# A nanobody against a RelE/ParE family toxin

The target is a bacterial toxin of the RelE/ParE family, from a type II toxin-antitoxin system.

Target sequence: MYKIKILSRAIDSITSIVDYIAKDNLFYANQVQDYIYKSIRLLEEYPFIGPELDKKYRSIVESKYKFKIVYRISGKTVFIVGIYREQKSWK

Starting nanobody: QVQLQESGGGLVQAGGSLRLSCAASGQTISRYDMGWFRQAPGKEREFVALIYRSDGMTYYADSVQGRFTISRDNAETTVYLQMNSLKPEDTAVYYCAALSKGGKSPEELASYWGQGTQVTVSS

A model of the two together, with the target as the first chain:
């Protein structure tokens, strides 16, 4: 099993997303937070599932809330480097 | 042992839709997270979609998000990939897979692979 480490930029992104939602609906904000962390834990089980963005970074998209999770693998650790919502299609 | 067989591939015009099916035989697929992968000529096999066995959460490659939908039937014998708004870049052989946890490489992603079904999207 790979270890997960969520970098500060990604933590800030999660906090910003959750805080924005919580202004209007705390229950919904908690559900979104749970989905983000569940999606991150997928990468303990399947660290190589996400396609490479380049030689260093990989990504996956969670289908319910459309978060793009960008990560890298170093040794036995998966580093979560960014979490984004609603990104433009790549050409 | 699980045996996987894909079907539903074919030729389709850009903007069109196809629905792929993956039938399991031998054992049920209820104990596996299931995925779809694809391989274009001269390229490595790449992840397309995943569905969790436990709670049905789904995950996609960025290139197909919003256009493709993975699902499985209630009897847990068939996995589907609904492909909408198809593009020529989606042309590939599509493989169904029963996933393996904890692999150390992309090649160790699945315990079982299907034989593949060709999807060709014409412009």

The site spans a target helix bearing Y35, K38, S39, L42 and E45, the following loop with Y46, F48, I49 and P51, and a stretch of strand and turn from I60 to K68. Numbering is sequential along each chain, with no antibody scheme applied. All structures here are models, and every effect on binding is predicted from them rather than measured. Each variant is built on, and compared with, the best design so far, which I call the working design.

## CDR2 and CDR3 around the site

Y52R, in the binder's CDR2, is a probable improvement. The tyrosine lies against the target's L42 and hydrogen-bonds to E45, whereas the arginine forms a salt bridge with that glutamate. Charge pairing may outweigh the new proximity to the target's positive K38, although the bridge does not persist in later models. R52 joins the working design.

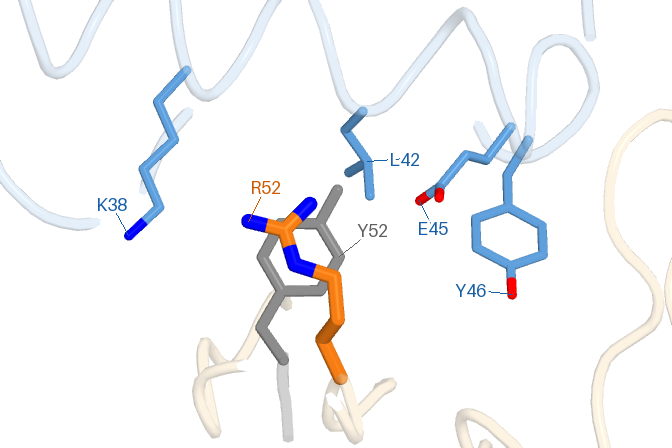
Y52R beside the target's K38, L42, E45 and Y46, with the old side chain gray, the new one orange and target residues blue. The close-ups each come from a single predicted structure, whose polar contacts are dashed; the text counts only contacts that most of the models share.

With K104R in CDR3, binding would probably be improved again. The lysine only grazes the target's Y2 and F48, and the arginine sits near the like-charged K76, which hardly explains a gain. The benefit may be indirect: the binder's F37, F47 and L50 pick up contacts with the target's I49, P51 and Y46, respectively. R104 is carried forward.

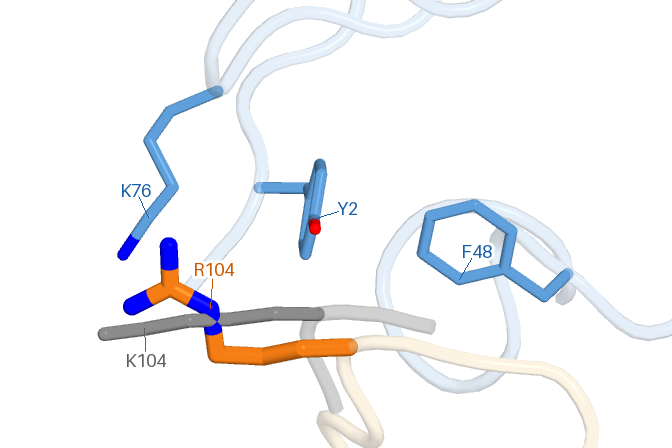
K104R with the target's Y2, F48 and K76.

Checked in silico, M57F in CDR2 looks like a downgrade. The methionine rests against Y35 and K38 on the target's helix, while the phenylalanine finds no consistent partner. A flexible chain seems to follow this surface better than a rigid ring, so M57 stays.

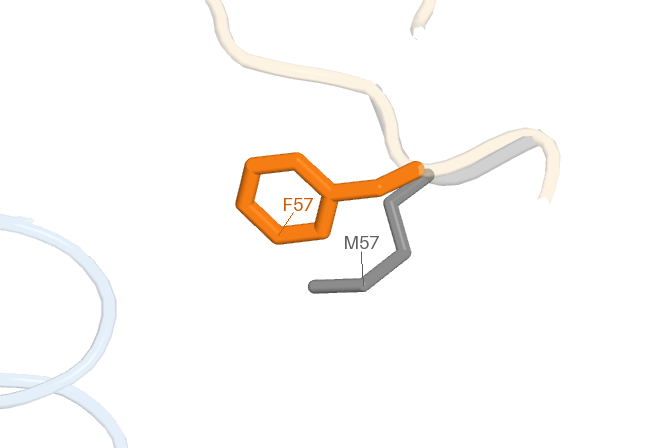
M57F, with the old binder laid onto the new pose and no target residue close enough to draw.

The variant combining T58N in CDR2 and G102A in CDR3 is predicted to bind far worse than the working design. Asparagine keeps the backbone hydrogen bonds to the target's S63 but loses the one made by the threonine side chain. Alanine loses the glycine's backbone bond to the target's E45, perhaps because the loop needs glycine's conformational freedom. Either loss could be responsible, and neither mutation is kept.

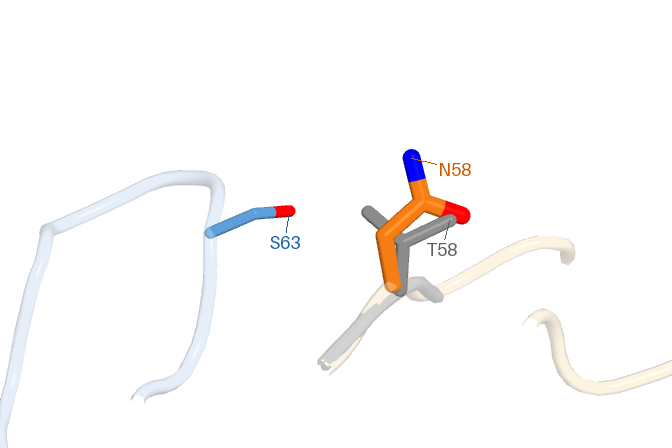
T58N next to the target's S63.

For binding, S100R in CDR3 is predicted to be harmful. The serine merely brushes the target's Y46, and the arginine comes only marginally into contact with E45 and Y46, forming no salt bridge. The binder's A61 also slips off the target's P51, but the contacts give no clear explanation. The serine is retained.

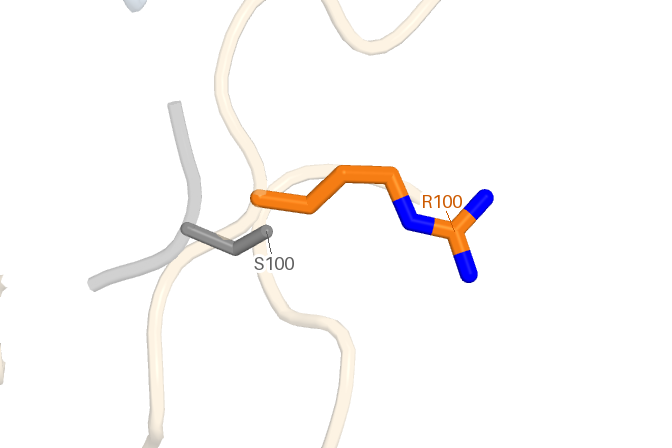
S100R, with no target residue near enough to be shown.

## Around the target's E45 and Y46

K101R, in CDR3, is a probable impairment. The lysine lies along the target's E45 and Y46 and forms a salt bridge with E45. Arginine still touches E45 but loses both the bridge and the tyrosine contact. Positive charge alone is evidently insufficient, and the reach and shape of lysine seem to matter. K101 stays.

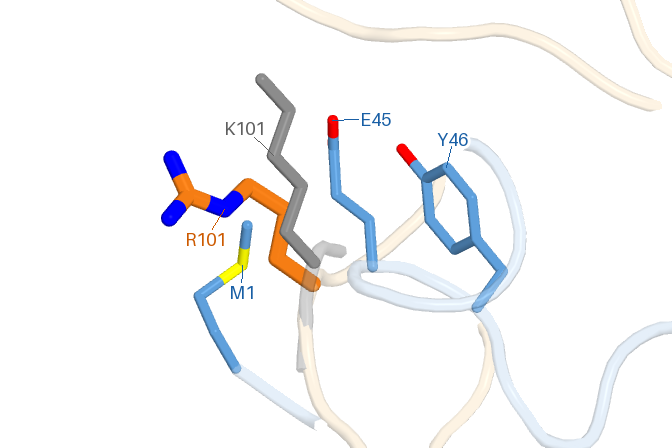
K101R with the target's M1, E45 and Y46.

If D33V in CDR1 and the reversion R104K were made together, binding would probably be severely compromised. The aspartate hydrogen-bonds to the target's Y46 despite sitting near the like-charged E45. Valine removes that repulsion and still touches the ring, but cannot make the bond. K104 returns to skimming the target's Y2 and F48. Since the reversion undoes an earlier gain, I cannot assign the whole loss to valine. Both are dropped.

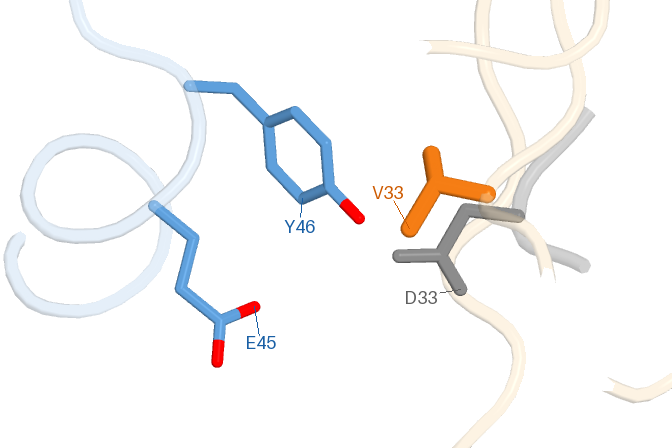
D33V beside the target's E45 and Y46.

In silico, K101N looks like a downgrade. The short, neutral asparagine remains against the target's E45, without the salt bridge or the Y46 contact. The binder's F37, F47 and P106 also lose their hold on the target's loop, suggesting that the lysine helps seat more than itself. It remains in place.

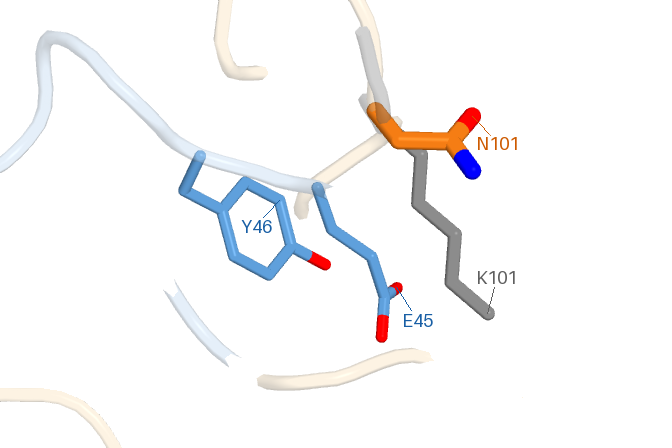
K101N with the target's E45 and Y46.

Set against the working design, M57W with K101H has far worse predicted binding. Tryptophan keeps the target's K38 but exchanges Y35 for L42. Histidine touches the target's E45 and Y46 and hydrogen-bonds to the latter, yet makes no salt bridge. Both positions have already suffered from single mutations, so both may contribute, and the pair is discarded.

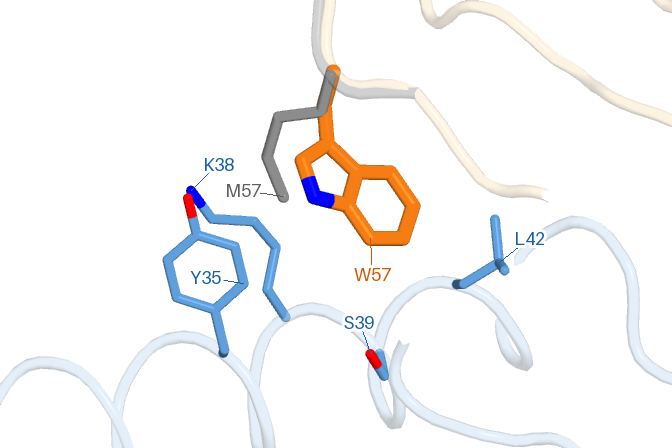
M57W near the target's Y35, K38, S39 and L42, with the old binder superposed on the new pose.

## CDR2 between the target's helix and strand

Y59E is predicted to be very harmful to binding. The binder's tyrosine spans helix and strand, touching the target's S39, L42, I60 and E62 and hydrogen-bonding to S39. The variant cannot be placed reliably on the target, so its contacts are unknown. Presumably it is costly to remove the ring and put a negative charge near hydrophobic residues and E62. Y59 is kept.

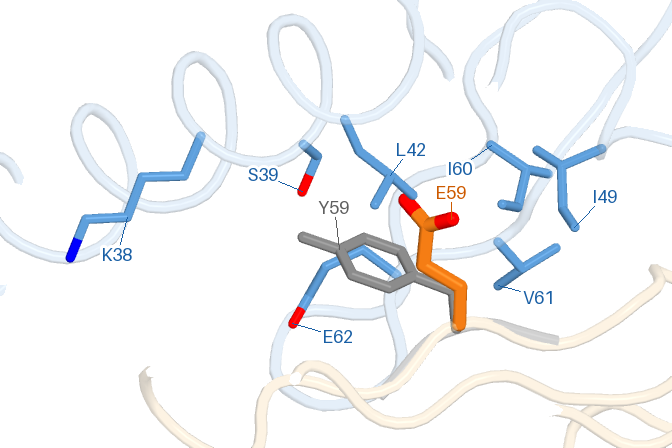
Y59E laid onto the earlier design's pose, among target residues including S39, L42, I60 and E62.

R52K together with Y59A is a probable large impairment. R52 by now only leans on the target's L42, and lysine keeps that contact while adding a salt bridge to E45. Alanine, however, gives up the tyrosine's hydrogen bond and scarcely reaches the target's L42 and V61. I suspect the missing ring, given Y59E, but this pair does not isolate it. Neither mutation is adopted.

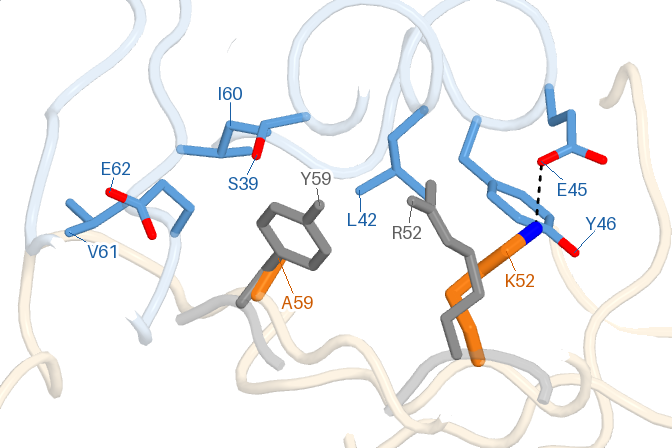
Y59A and R52K with target residues including S39, L42, E45, I60 and E62.

## Facing the target's loop, from Y46 to P51

With S100M and L109N, both in CDR3, binding would probably be improved. Like the serine, the methionine makes only glancing contact, here with the target's E45 and Y46. Asparagine preserves the leucine's contacts with the target's F48 and I49 and adds a hydrogen bond to the F48 backbone. That bond is an attractive explanation, since an amide can satisfy exposed main chain where leucine cannot, but neither mutation is tested alone. Both enter the working design.

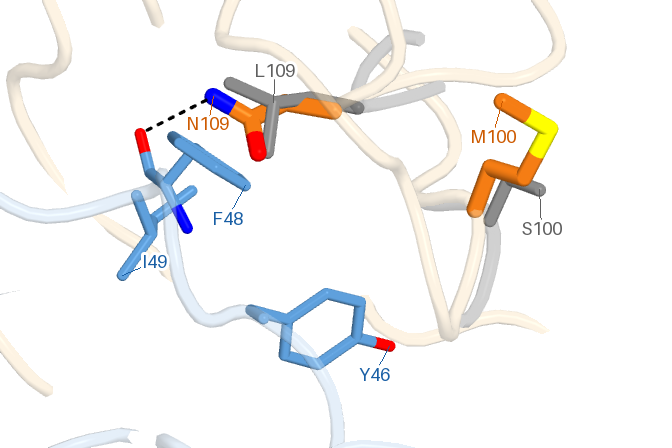
L109N and S100M with the target's Y46, F48 and I49.

Checked computationally, L99K with R104I looks like a major downgrade. Lysine still meets the target's Y46, as leucine does, but brings a charge to a hydrophobic contact. Isoleucine loses even the light touch that R104 now has on the target's Y2 and F48. The binder's K101 also leaves Y46 and its P106 leaves F48, hinting at an unsettled CDR3. The blame cannot be divided, and both are dropped.

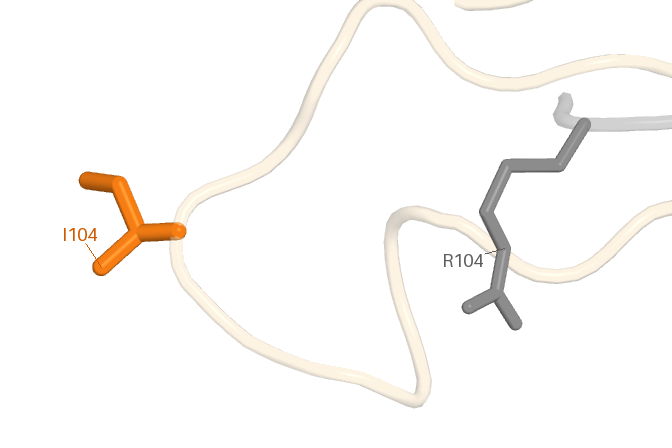
R104I, with the old binder laid onto the new pose and no target residue within drawing range.

The K101Y variant is predicted to bind far worse than the working design. The tyrosine hydrogen-bonds to the backbone of the target's M1 and Y2 and touches M1, E44 and E45. These new contacts apparently cannot replace the E45 salt bridge and the Y46 contact, and the binder's N109 loses its backbone bond too. K101 is retained.

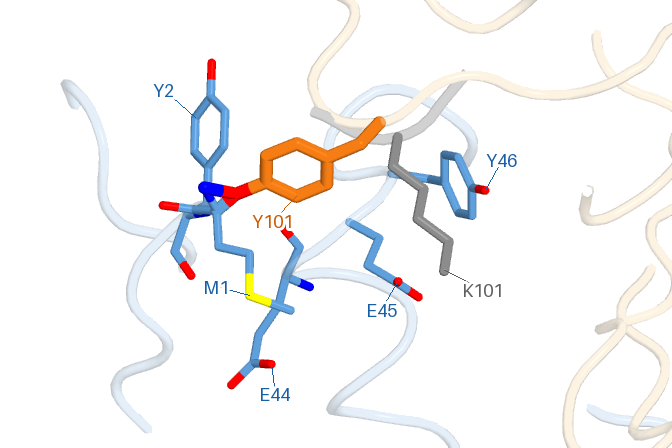
K101Y with the target's M1, Y2, E44, E45 and Y46.

For predicted binding, M100L is inconsequential. Both side chains sit at the fringe of the target's E45 and Y46, so exchanging one hydrophobic residue for another changes little. The working design keeps methionine.

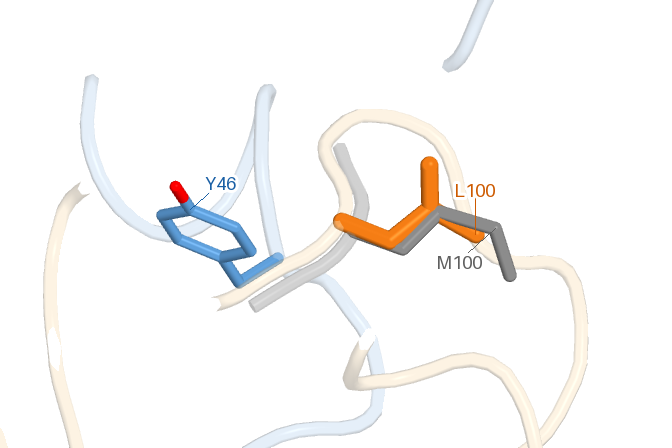
M100L near the target's Y46.

K101R, retried in the current background, is a probable large impairment. Again arginine touches the target's E45 without the salt bridge or the Y46 contact. This time the binder's L50 also trades the target's L42 and I49 for Y46, and its Y59 loses I60, which may explain the heavier penalty. The lysine stays.

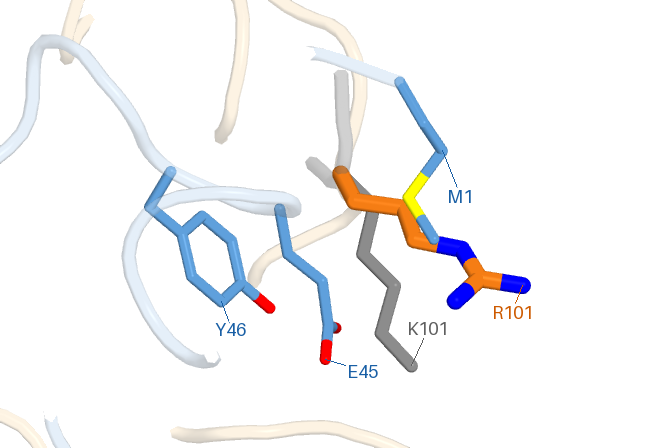
K101R in the current background, with the target's M1, E45 and Y46.

If S105V were made in CDR3, binding would probably be badly compromised. Serine and valine alike hardly reach the target's F48, and the contacts do not account for the result. A branched side chain might disturb the loop before the binder's P106, but that is conjecture. S105 is kept.

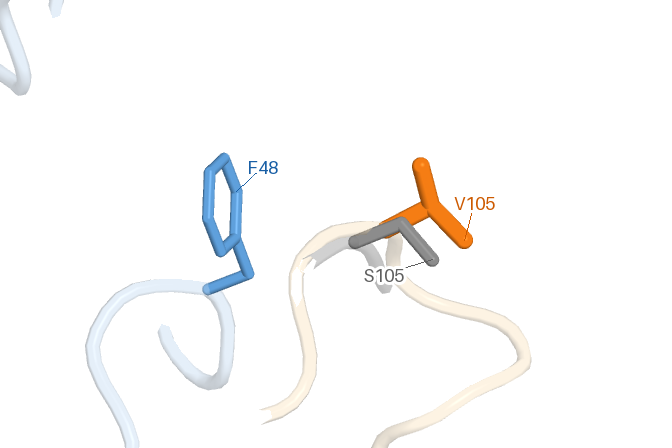
S105V beside the target's F48.

In silico, L50F in CDR2 looks like a substantial downgrade. Leucine fits against the target's L42 and I49, and phenylalanine keeps both while adding Y46. Meanwhile, the binder's F37 loses the target's I49, its P106 loses F48, and its N109 loses the backbone bond. The larger ring seems to gain contact by displacing its neighbours, so L50 remains.

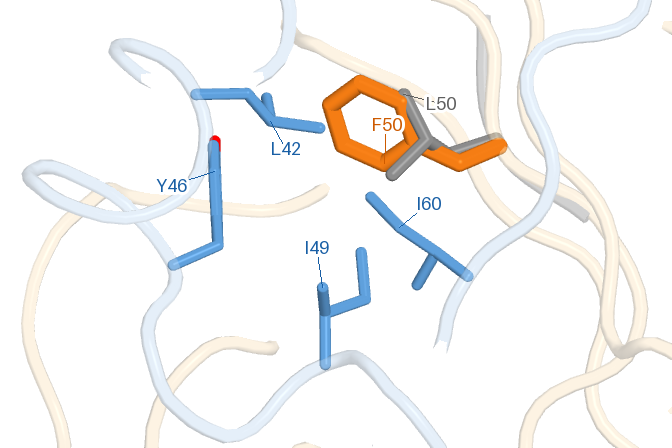
L50F among the target's L42, Y46, I49 and I60.

## The interface as a whole

The best design carries Y52R, S100M, K104R and L109N. Its predicted binding is far better than that of the starting nanobody, though the modelled interface is only moderately confident.

Final sequence: QVQLQESGGGLVQAGGSLRLSCAASGQTISRYDMGWFRQAPGKEREFVALIRRSDGMTYYADSVQGRFTISRDNAETTVYLQMNSLKPEDTAVYYCAALMKGGRSPEENASYWGQGTQVTVSS

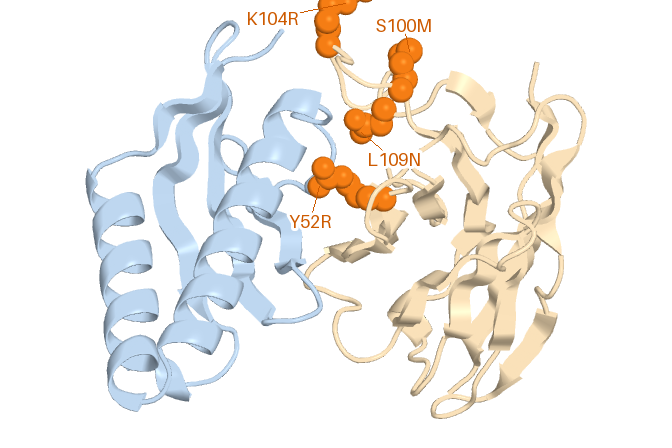
The final complex, with the target pale blue, the binder pale orange and side chains that differ from the start as orange spheres.

The predictions favor lysine at binder position 101, paired with the target's E45 and lying along Y46. Every replacement tried loses that salt bridge and fares worse, even arginine. They also favor tyrosine at 59 to span the target's helix and strand, flexible methionine at 57 against Y35 and K38, and leucine rather than a larger ring at 50, against L42 and I49.

Arginine is preferred to the starting residues at binder positions 52 and 104, although its contacts vary between models. Evidence from paired mutations, which is less direct, supports asparagine at 109 to bond with the target's F48 backbone, and keeping the binder's D33, T58, L99 and G102. Position 100 accepts methionine or leucine about equally. The binder's framework contacts go untested, including F37 and F47 against the target's loop, Y60 paired with the V61 backbone, and D62 bridged to K68.

The changes the models advise against are aromatic rings at binder positions 50 and 57, an acid or probably a very small residue at 59, arginine at 100, valine at 105, and any new contact gained at the expense of the salt bridge between the binder's K101 and the target's E45.